The binder covers a patch of strands and loops on an MmcQ/YjbR family DNA-binding protein from Bacteroidales. Aromatic and methionine side chains make up much of this surface, with charged and polar groups beside them.

Target sequence: MDIEALRDYCLSKGLATECFPFDETTLVFKVGSKMFAWVDLENPEWVILKSDPDEAIDLRDRYADILPAYHMNKKHWIQVRLEGGVPARVLKELVDCSYRLVIAKMTRKERMSLFPDGKYF

Starting binder, a 73-residue minibinder: GMSIEELQAAWEKVKAALKAAAKGYLSKDVEKKYKDLKADLKKAQKEDPDNMLYIGLLRYTLDKAYMKAKAAQ

Modelled complex:
């Protein structure tokens, strides 16, 4: 799965947007005010995603191309190599998990404002 | 300690100085400001888990600007 396919998939998530909040090359995907994925376009082989801590341990054991994210909480954030040994379906599932985890950490007020019928995927 | 707003303001100033240094010379003053801010960001990230991702991105982008400035010398 290449970076353009990743970008398209991230933007397919409900209310997902993209921005460059830090510099010209740090691409961030957000839902509401929360970032759920990012890529350094100067090192575009990696996408950084939120993960459940127990799942992150298992993922890093199963996939050489999944590593702890630099400068992040290593229990909750992973970096996944694009166009490597992680199947596209697995990468899409990891994006979905990151998106849901970020929404789950929102206040109830923010979540209900974004998703008034309680549906997000 | 520094607030997120204070950290972001310091980050913008030091990143701009490093970007300028990449086109010229990296002064000891700018290098000291980078090292001091790097330490402040690392401490703040540990003390504020709710802003862990945001502070992590400040750290990542600051370090990248520094590495570019060093490489240009």
């Amino acid at each position: 799965m290449d970076i353009e396919a990743l970008r398209d998939y991230c933007l397919s998530k409900g209310l997902a947007t993209e921005c460059f909040p830090f510099d010209e090359t740090t691409l961030v995907f957000k839902v509401g005010s929360k970032m759920f994925a990012w890529v350094d376009l100067e090192n575009p082989e990696w996408v950084i995603l939120k993960s459940d801590p127990d799942e992150a341990i298992d993922l890093r054991d199963r996939y050489a191309d999944i590593l702890p994210a630099y400068h992040m909480n290593k229990k909750h954030w992973i970096q996944v190599r694009l166009e490597g040994g992680v199947p596209a379906r697995v990468l899409k599932e990891l994006v979905d998990c990151s998106y849901r985890l970020v929404i789950a950490k929102m206040t109830r007020k923010e979540r209900m404002s974004l998703f008034p019928d309680g549906k997000y995927f | 300690g520094m607030s997120i707003e204070e950290l972001q303001a310091a980050w913008e100033k030091v990143k701009a100085a490093l970007k300028a240094a990449a086109k010229g010379y990296l002064s000891k003053d700018v290098e000291k400001k980078y090292k001091d801010l790097k330490a402040d960001l690392k401490k703040a990230q540990k003390e504020d888990p709710d802003n862990m991702l945001y502070i992590g991105l400040l750290r990542y982008t600051l370090d990248k600007a520094y590495m570019k400035a060093k490489a240009a010398q």

All structures and binding outcomes here come from computational prediction, and none is an experimental measurement.

The binder lays helix 3 across the target's F22, M35, W38 and M72, reaching the acidic D40 and E42 and the loop around H71. Helix 1 also meets target F22. Each candidate is compared with the reference, the best design so far, which is initially the starting binder. Substitutions are always in the binder.

## Candidate 1: K68N

K68, on helix 3, forms a salt bridge with target E42. With asparagine here, the candidate ranks worse. It cannot be placed on the target with confidence, so its contacts are unknown. A shorter, neutral side chain probably cannot replace the charge pairing.

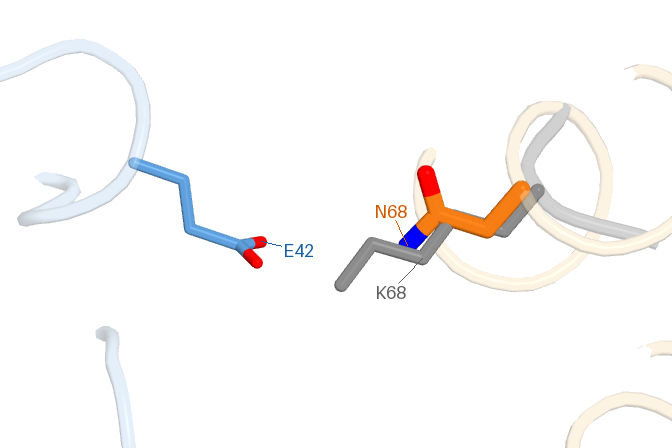
K68N beside target E42, with the old side chain in gray, the new one in orange and the target in blue. Throughout, dashed lines are the polar contacts of just the one model drawn; some don't hold up in repeat predictions, and the text doesn't count them.

## Candidate 2: W11I

W11 reaches from helix 1 to rest against target F22. The modelled interface deteriorates with isoleucine, and no reliable binding geometry emerges. Isoleucine is still hydrophobic, which suggests that the size or flat face of the tryptophan ring matters here.

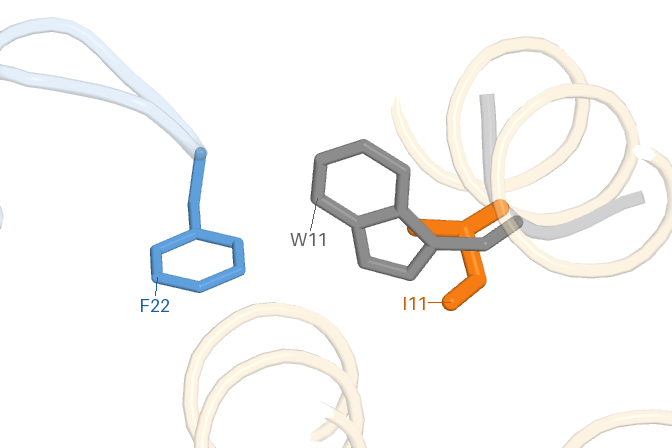
W11I with target F22.

## Candidate 3: Q45Y and M52T

Q45, in a binder loop, hydrogen bonds to the backbone of target H71, while M52 on helix 3 lies against target N73. Substituting both leaves the ranking about level, and neither change is kept. Y45 contacts target M72 and N73 and hydrogen bonds to their backbone, whereas T52 only grazes M72, N73 and W77. A gain may offset a loss, or both positions may simply be tolerant.

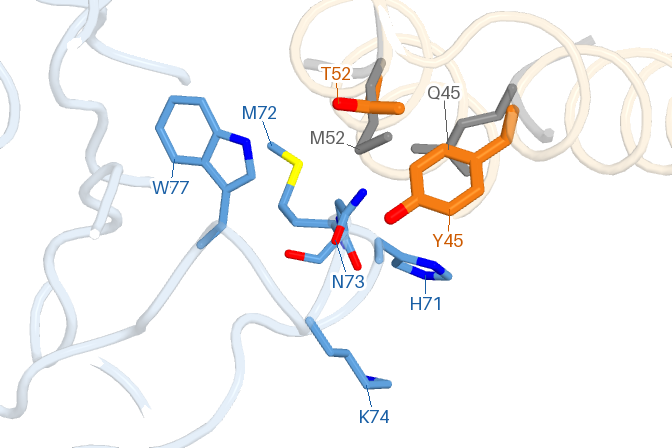
Q45Y and M52T near target H71, M72, N73 and W77.

## Candidate 4: Y60R

Y60, on helix 3, sits against target W38, D40 and H71 and hydrogen bonds to D40. Arginine is predicted to diminish binding sharply, leaving the binder's placement uncertain. Although it could in principle pair with D40, it probably fits less well than a tyrosine ring beside the target's aromatic side chains.

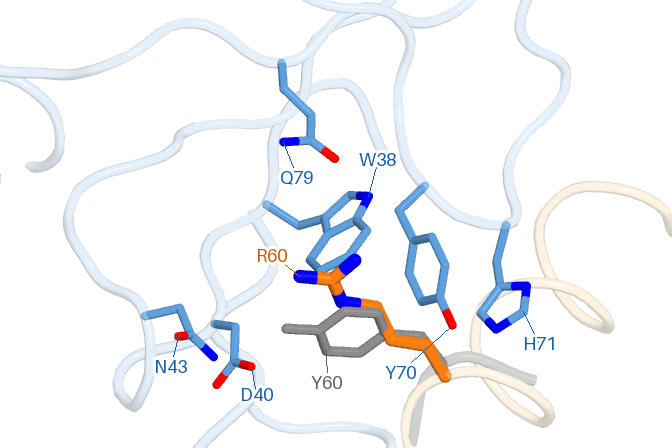
Y60R among target W38, D40, Y70 and H71.

## Candidate 5: L57F

L57 lies in the middle of the hydrophobic contact, touching target F22, M35, W38 and M72. Phenylalanine is computed to be highly unfavorable. No dependable arrangement of the complex results. The likely cause is crowding, since a larger, rigid ring has to fit a space that leucine already fills.

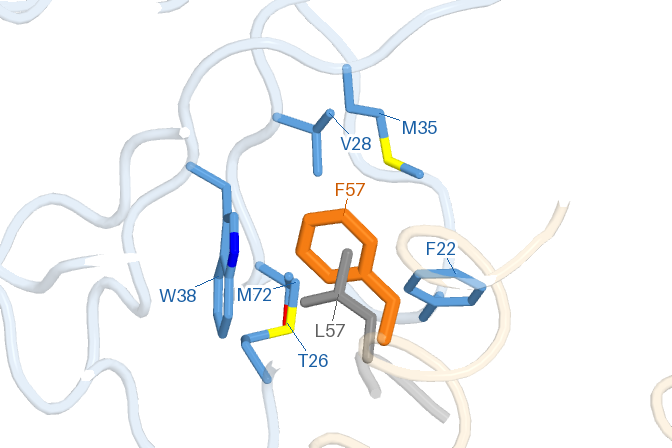
L57F surrounded by target F22, M35, W38 and M72.

## Candidate 6: R59N

R59, on helix 3, leans against target H71 and hydrogen bonds to it. The asparagine candidate ranks about the same and is not adopted. N59 hardly reaches H71, and binder L57 loses contact with target M72. The arginine's interactions appear dispensable, perhaps because binder Y60 and D63 also engage H71.

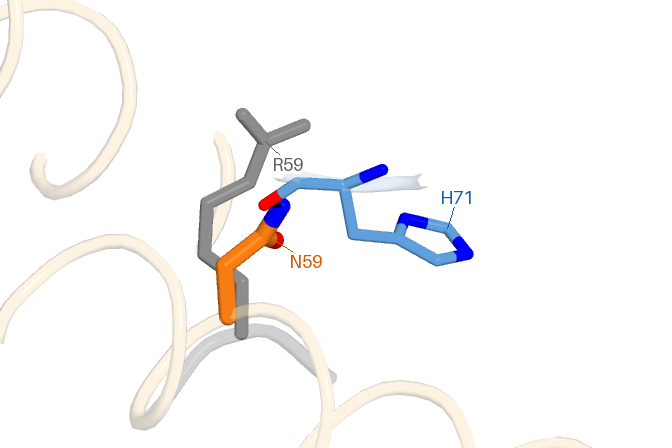
R59N next to target H71.

## Candidate 7: G56V and Y60K

G56, on helix 3, only brushes target H71 and M72, while Y60 contacts target W38, D40 and H71, with a hydrogen bond to D40. This pair is predicted to bind worse. V56 now meets M72 as binder L57 loses it. K60 lies against W38 and forms a salt bridge with D40, but gives up H71. The salt bridge may be poor compensation for the ring, though the valine's share cannot be separated.

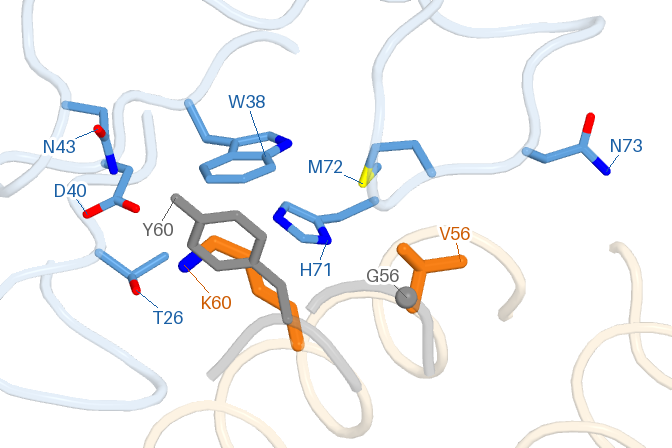
G56V and Y60K with target W38, D40, H71 and M72.

## Candidate 8: Q45R and P49D

Q45 hydrogen bonds to the backbone of target H71, and P49, at the start of helix 3, has no lasting contact with the target. The modelled interface improves, and this candidate becomes the reference. R45 bonds to the backbone of target M72. D49 forms a salt bridge with target K50, hydrogen bonds to N73 and W77, and rests against H76. An acid suits this group of hydrogen bond donors and plausibly explains the gain, but neither substitution is tested alone.

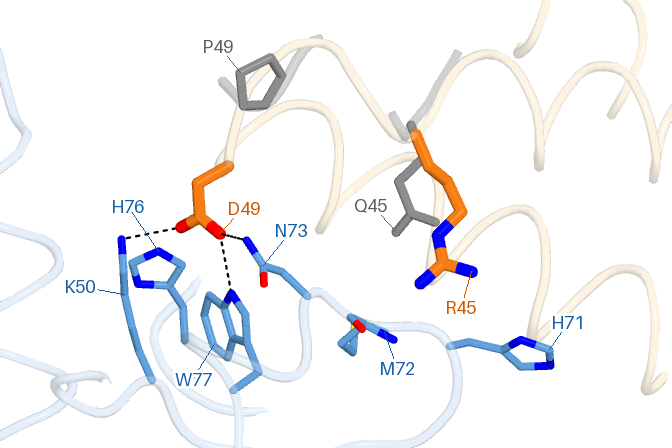
Q45R and P49D near target K50, M72, N73, H76 and W77.

## Candidate 9: Y60R and K64L

Y60 spans target W38, D40 and H71. One turn along the helix, K64 forms salt bridges with target D23, D40 and E42 and a hydrogen bond to T25. Replacing both ranks far worse, with no trustworthy placement of the binder. Leucine cannot pair with the acids, but Y60R alone was already very unfavorable in the prediction, so the cost of K64L remains unclear.

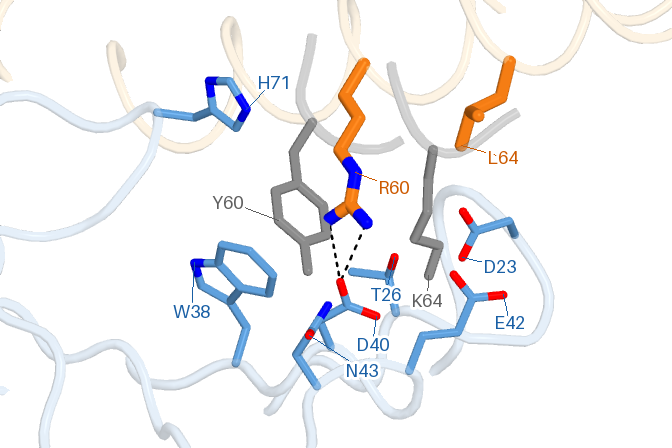
Y60R and K64L with target D23, W38, D40, E42 and H71.

## Candidate 10: R45E and K64L

R45 hydrogen bonds to the backbone of target M72, and K64 engages target D23, T25, D40 and E42. The modelled interface deteriorates severely, and its geometry is left unresolved. Both candidates containing K64L fare very poorly, consistent with the acidic cluster needing a positive partner. The charge reversal at position 45 may contribute as well.

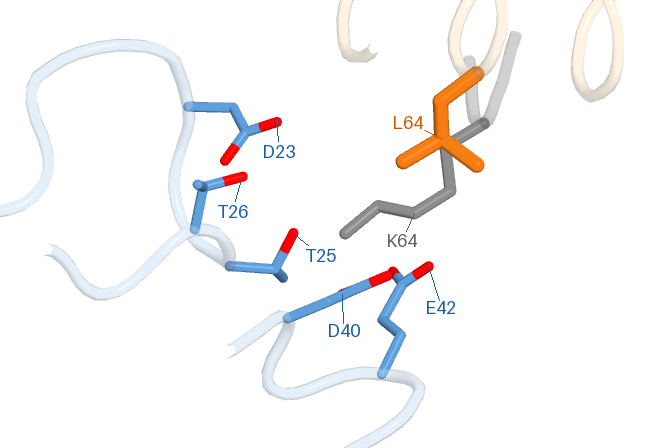
K64L facing target D23, T25, D40 and E42.

## Candidate 11: N51Y

N51, early in helix 3, makes no persistent contact with the target. Tyrosine here is predicted to boost binding and is carried into the new reference. Y51 also stays clear of the target, so contacts do not explain the result. An effect on the binder's own helix or packing is possible.

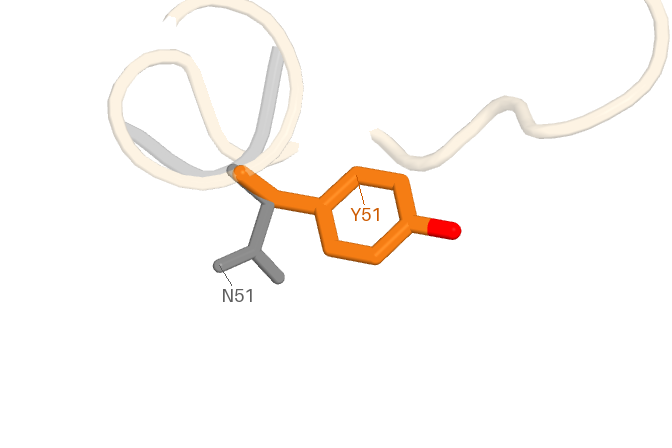
N51Y, with no target residue close enough to be drawn.

## Candidate 12: A22K

Binder A22 sits on helix 1, out of regular contact with the target. With lysine the ranking is essentially unchanged, and the reference stands. K22 finds no target partner either, as might be expected for a position away from the interface.

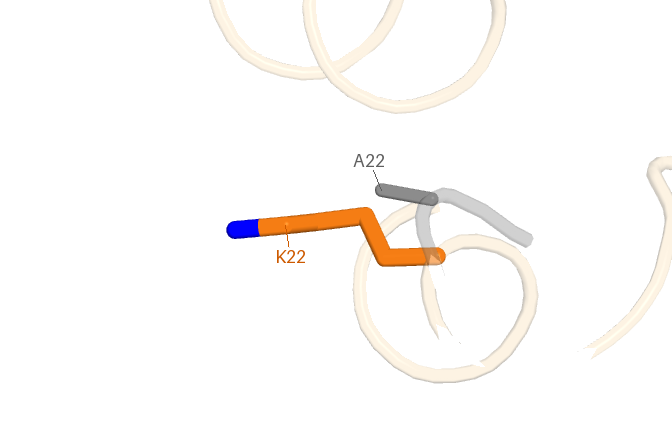
A22K, with no target residue near enough to show.

## Candidate 13: T61Y

T61, on helix 3, touches target F22. The tyrosine candidate is predicted to bind far worse. Y61 contacts target F22, D23 and T26, with a hydrogen bond to T26. At the start of the helix, however, binder D49 loses its bonds to target K50 and W77 and gains one to H76, while binder D50 shifts from target K34 toward K50. The bulky ring probably displaces the helix, at a cost that outweighs its local gains.

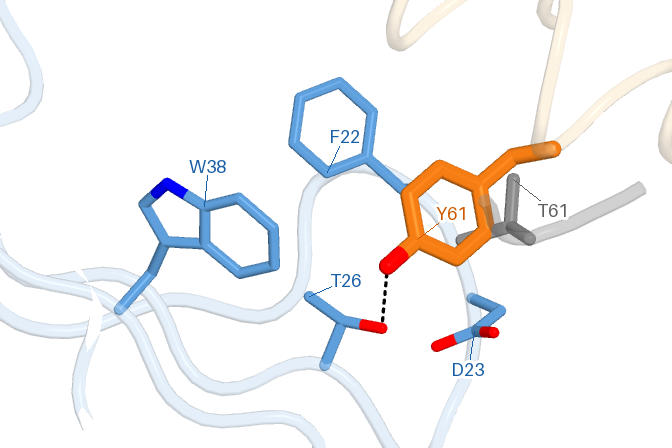
T61Y with target F22, D23, T26 and W38.

## Candidate 14: Y60Q

In the current reference, Y60 contacts target W38, D40, Y70 and H71 and hydrogen bonds to D40. Glutamine is computed to be strongly unfavorable. Q60 keeps W38 and H71 but loses D40 and Y70. Binder L53 gains contact with target M72, while binder D49 lets go of W77 and R59 of H71. Like arginine and lysine, glutamine seems unable to reproduce tyrosine's combination of a broad ring and a well-placed hydroxyl.

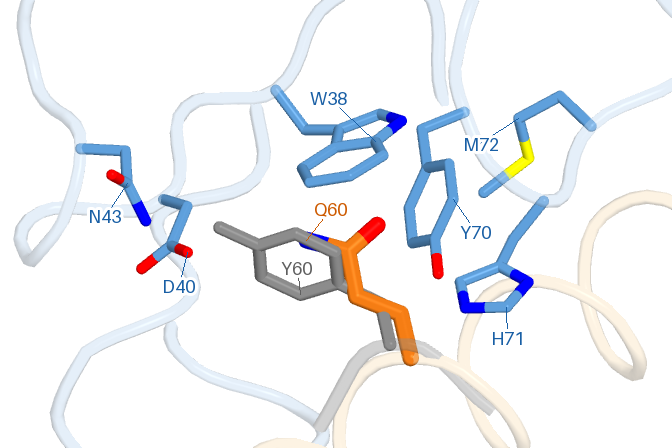
Y60Q among target W38, D40, Y70 and H71.

## Candidate 15: Q8R

Q8, on helix 1, has no stable partner on the target. The arginine candidate ranks better and takes over as the reference. R8 hydrogen bonds to the backbone of target P21, although binder T61 loses its contact with F22. The longer side chain likely gives helix 1 an additional hold on this target loop.

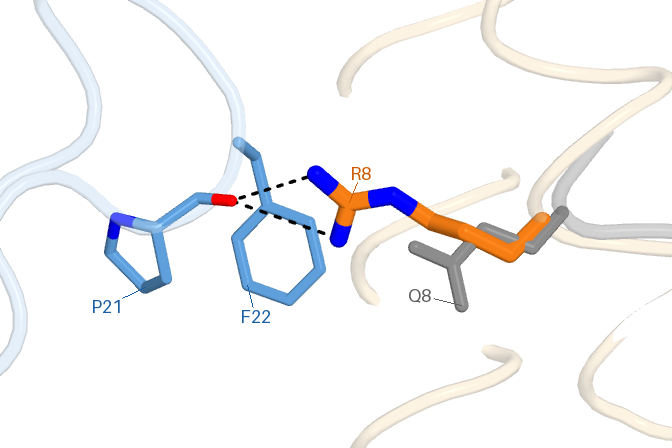
Q8R beside target P21 and F22.

## Candidate 16: M52D and Y54E

M52 by now has no consistent target contact, and Y54, on helix 3, rests against target F22. Placing acids at both is predicted to diminish binding. D52 touches and hydrogen bonds to target N73, but E54 scarcely meets F22. Binder R8 and T61 pick up F22 and K64 bonds to target T26, while Y60 loses target Y70. Trading a ring for a charge beside F22 is a plausible cause, although D52 could share the responsibility.

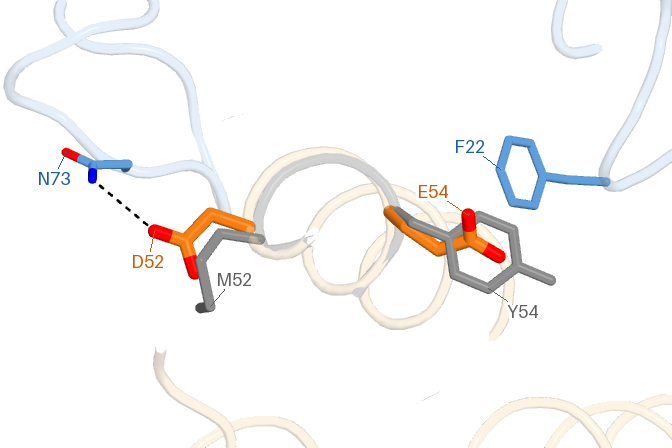
M52D and Y54E with target N73 and F22.

## Candidate 17: G56Y

G56 makes only glancing contact with target H71 and M72. Tyrosine is computed to be about neutral and is not retained. Y56 settles against target W38, H71 and M72, while binder Y54 gains M35 and T61 regains F22. In exchange, binder L57 loses M72 and Y60 loses Y70 and H71. The new ring seems largely to take over surface that its neighbors already covered.

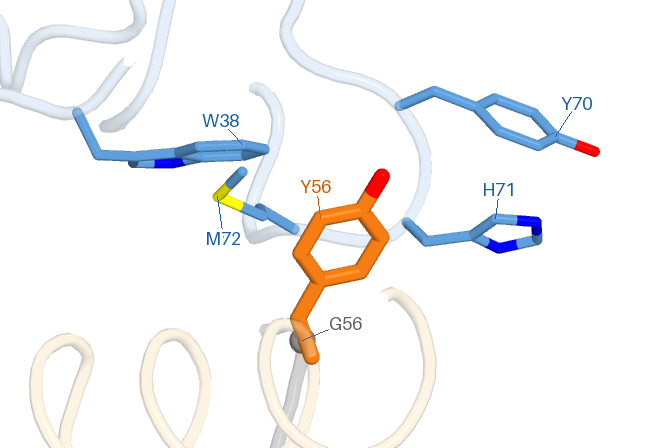
G56Y with target W38, Y70, H71 and M72.

## Candidate 18: L53W

L53, on helix 3, nestles against target M35, M72 and W77. With tryptophan the modelled interface deteriorates. W53 keeps those partners and extends to target W38 and I48, but binder L57 loses M72. The large ring may prop the helix away from its closest fit.

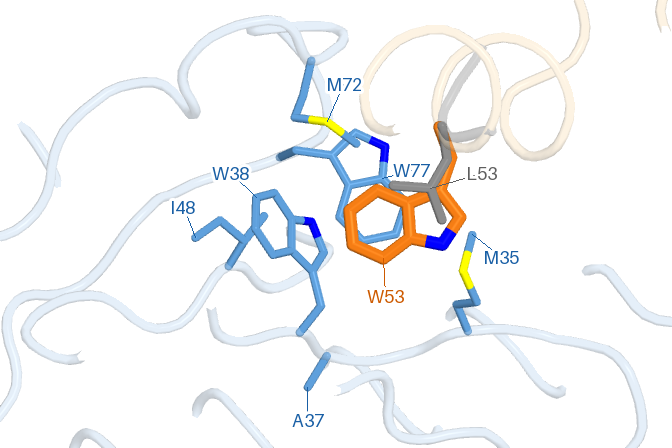
L53W among target M35, W38, I48, M72 and W77.

## Candidate 19: D63R

D63, on helix 3, hydrogen bonds to target H71. Arginine leaves predicted binding much as it was, so the aspartate stays. R63 only skims H71, and binder T61 regains contact with target F22. As at position 59, a single polar link to H71 appears to count for little.

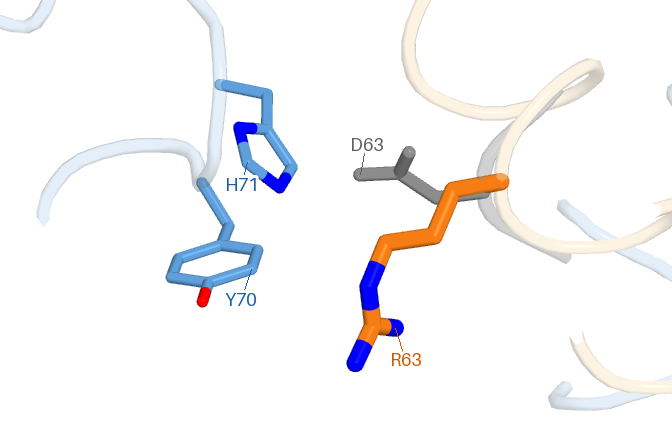
D63R near target Y70 and H71.

## What this target favors

The best design is candidate 15, which carries Q8R, Q45R, P49D and N51Y. It ranks far better than the starting binder, and its interface is predicted with confidence.

Final sequence: GMSIEELRAAWEKVKAALKAAAKGYLSKDVEKKYKDLKADLKKARKEDDDYMLYIGLLRYTLDKAYMKAKAAQ

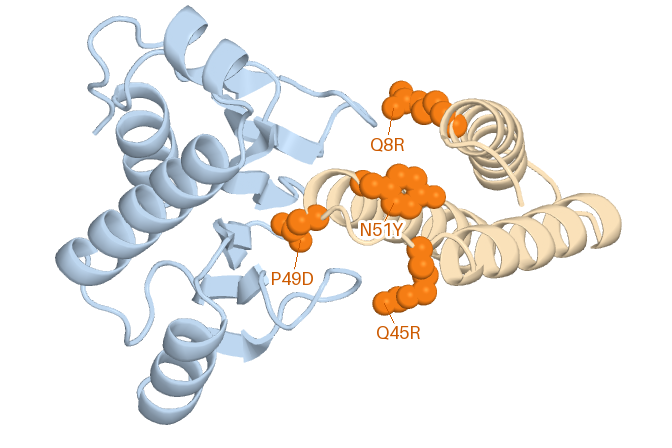
The whole final complex, with the target in pale blue, the binder in pale orange and side chains that differ from the start as orange spheres.

The predictions favor a closely fitted hydrophobic center. Binder L53 and L57 suit the surface formed by target M35, M72 and their aromatic neighbors, while W11, Y54 and L58 gather around target F22. Tyrosine is preferred at position 60, where its ring lies against target W38, Y70 and H71 and its hydroxyl can bond to D40.

Around this center, the predictions favor complementary charges. Binder K64 and K68 face the target's acidic D23, D40 and E42, and binder D49 and D50 pair with target K50 and K34. Arginine at position 8 reaches the backbone of target P21. R45 and Y51 have no lasting target contact in the final model: R45 arrives only together with D49, and the computed benefit of Y51 is unexplained.

The models argue against large aromatic replacements at binder positions 53, 57 and 61, against giving up the rings at 11 and 60, and against removing the positive charge at 68 and probably at 64. Positions 22, 56, 59 and 63 each tolerate a substitution with no predicted gain. Added contacts appear to help only when they leave the existing fit of helix 3 largely intact.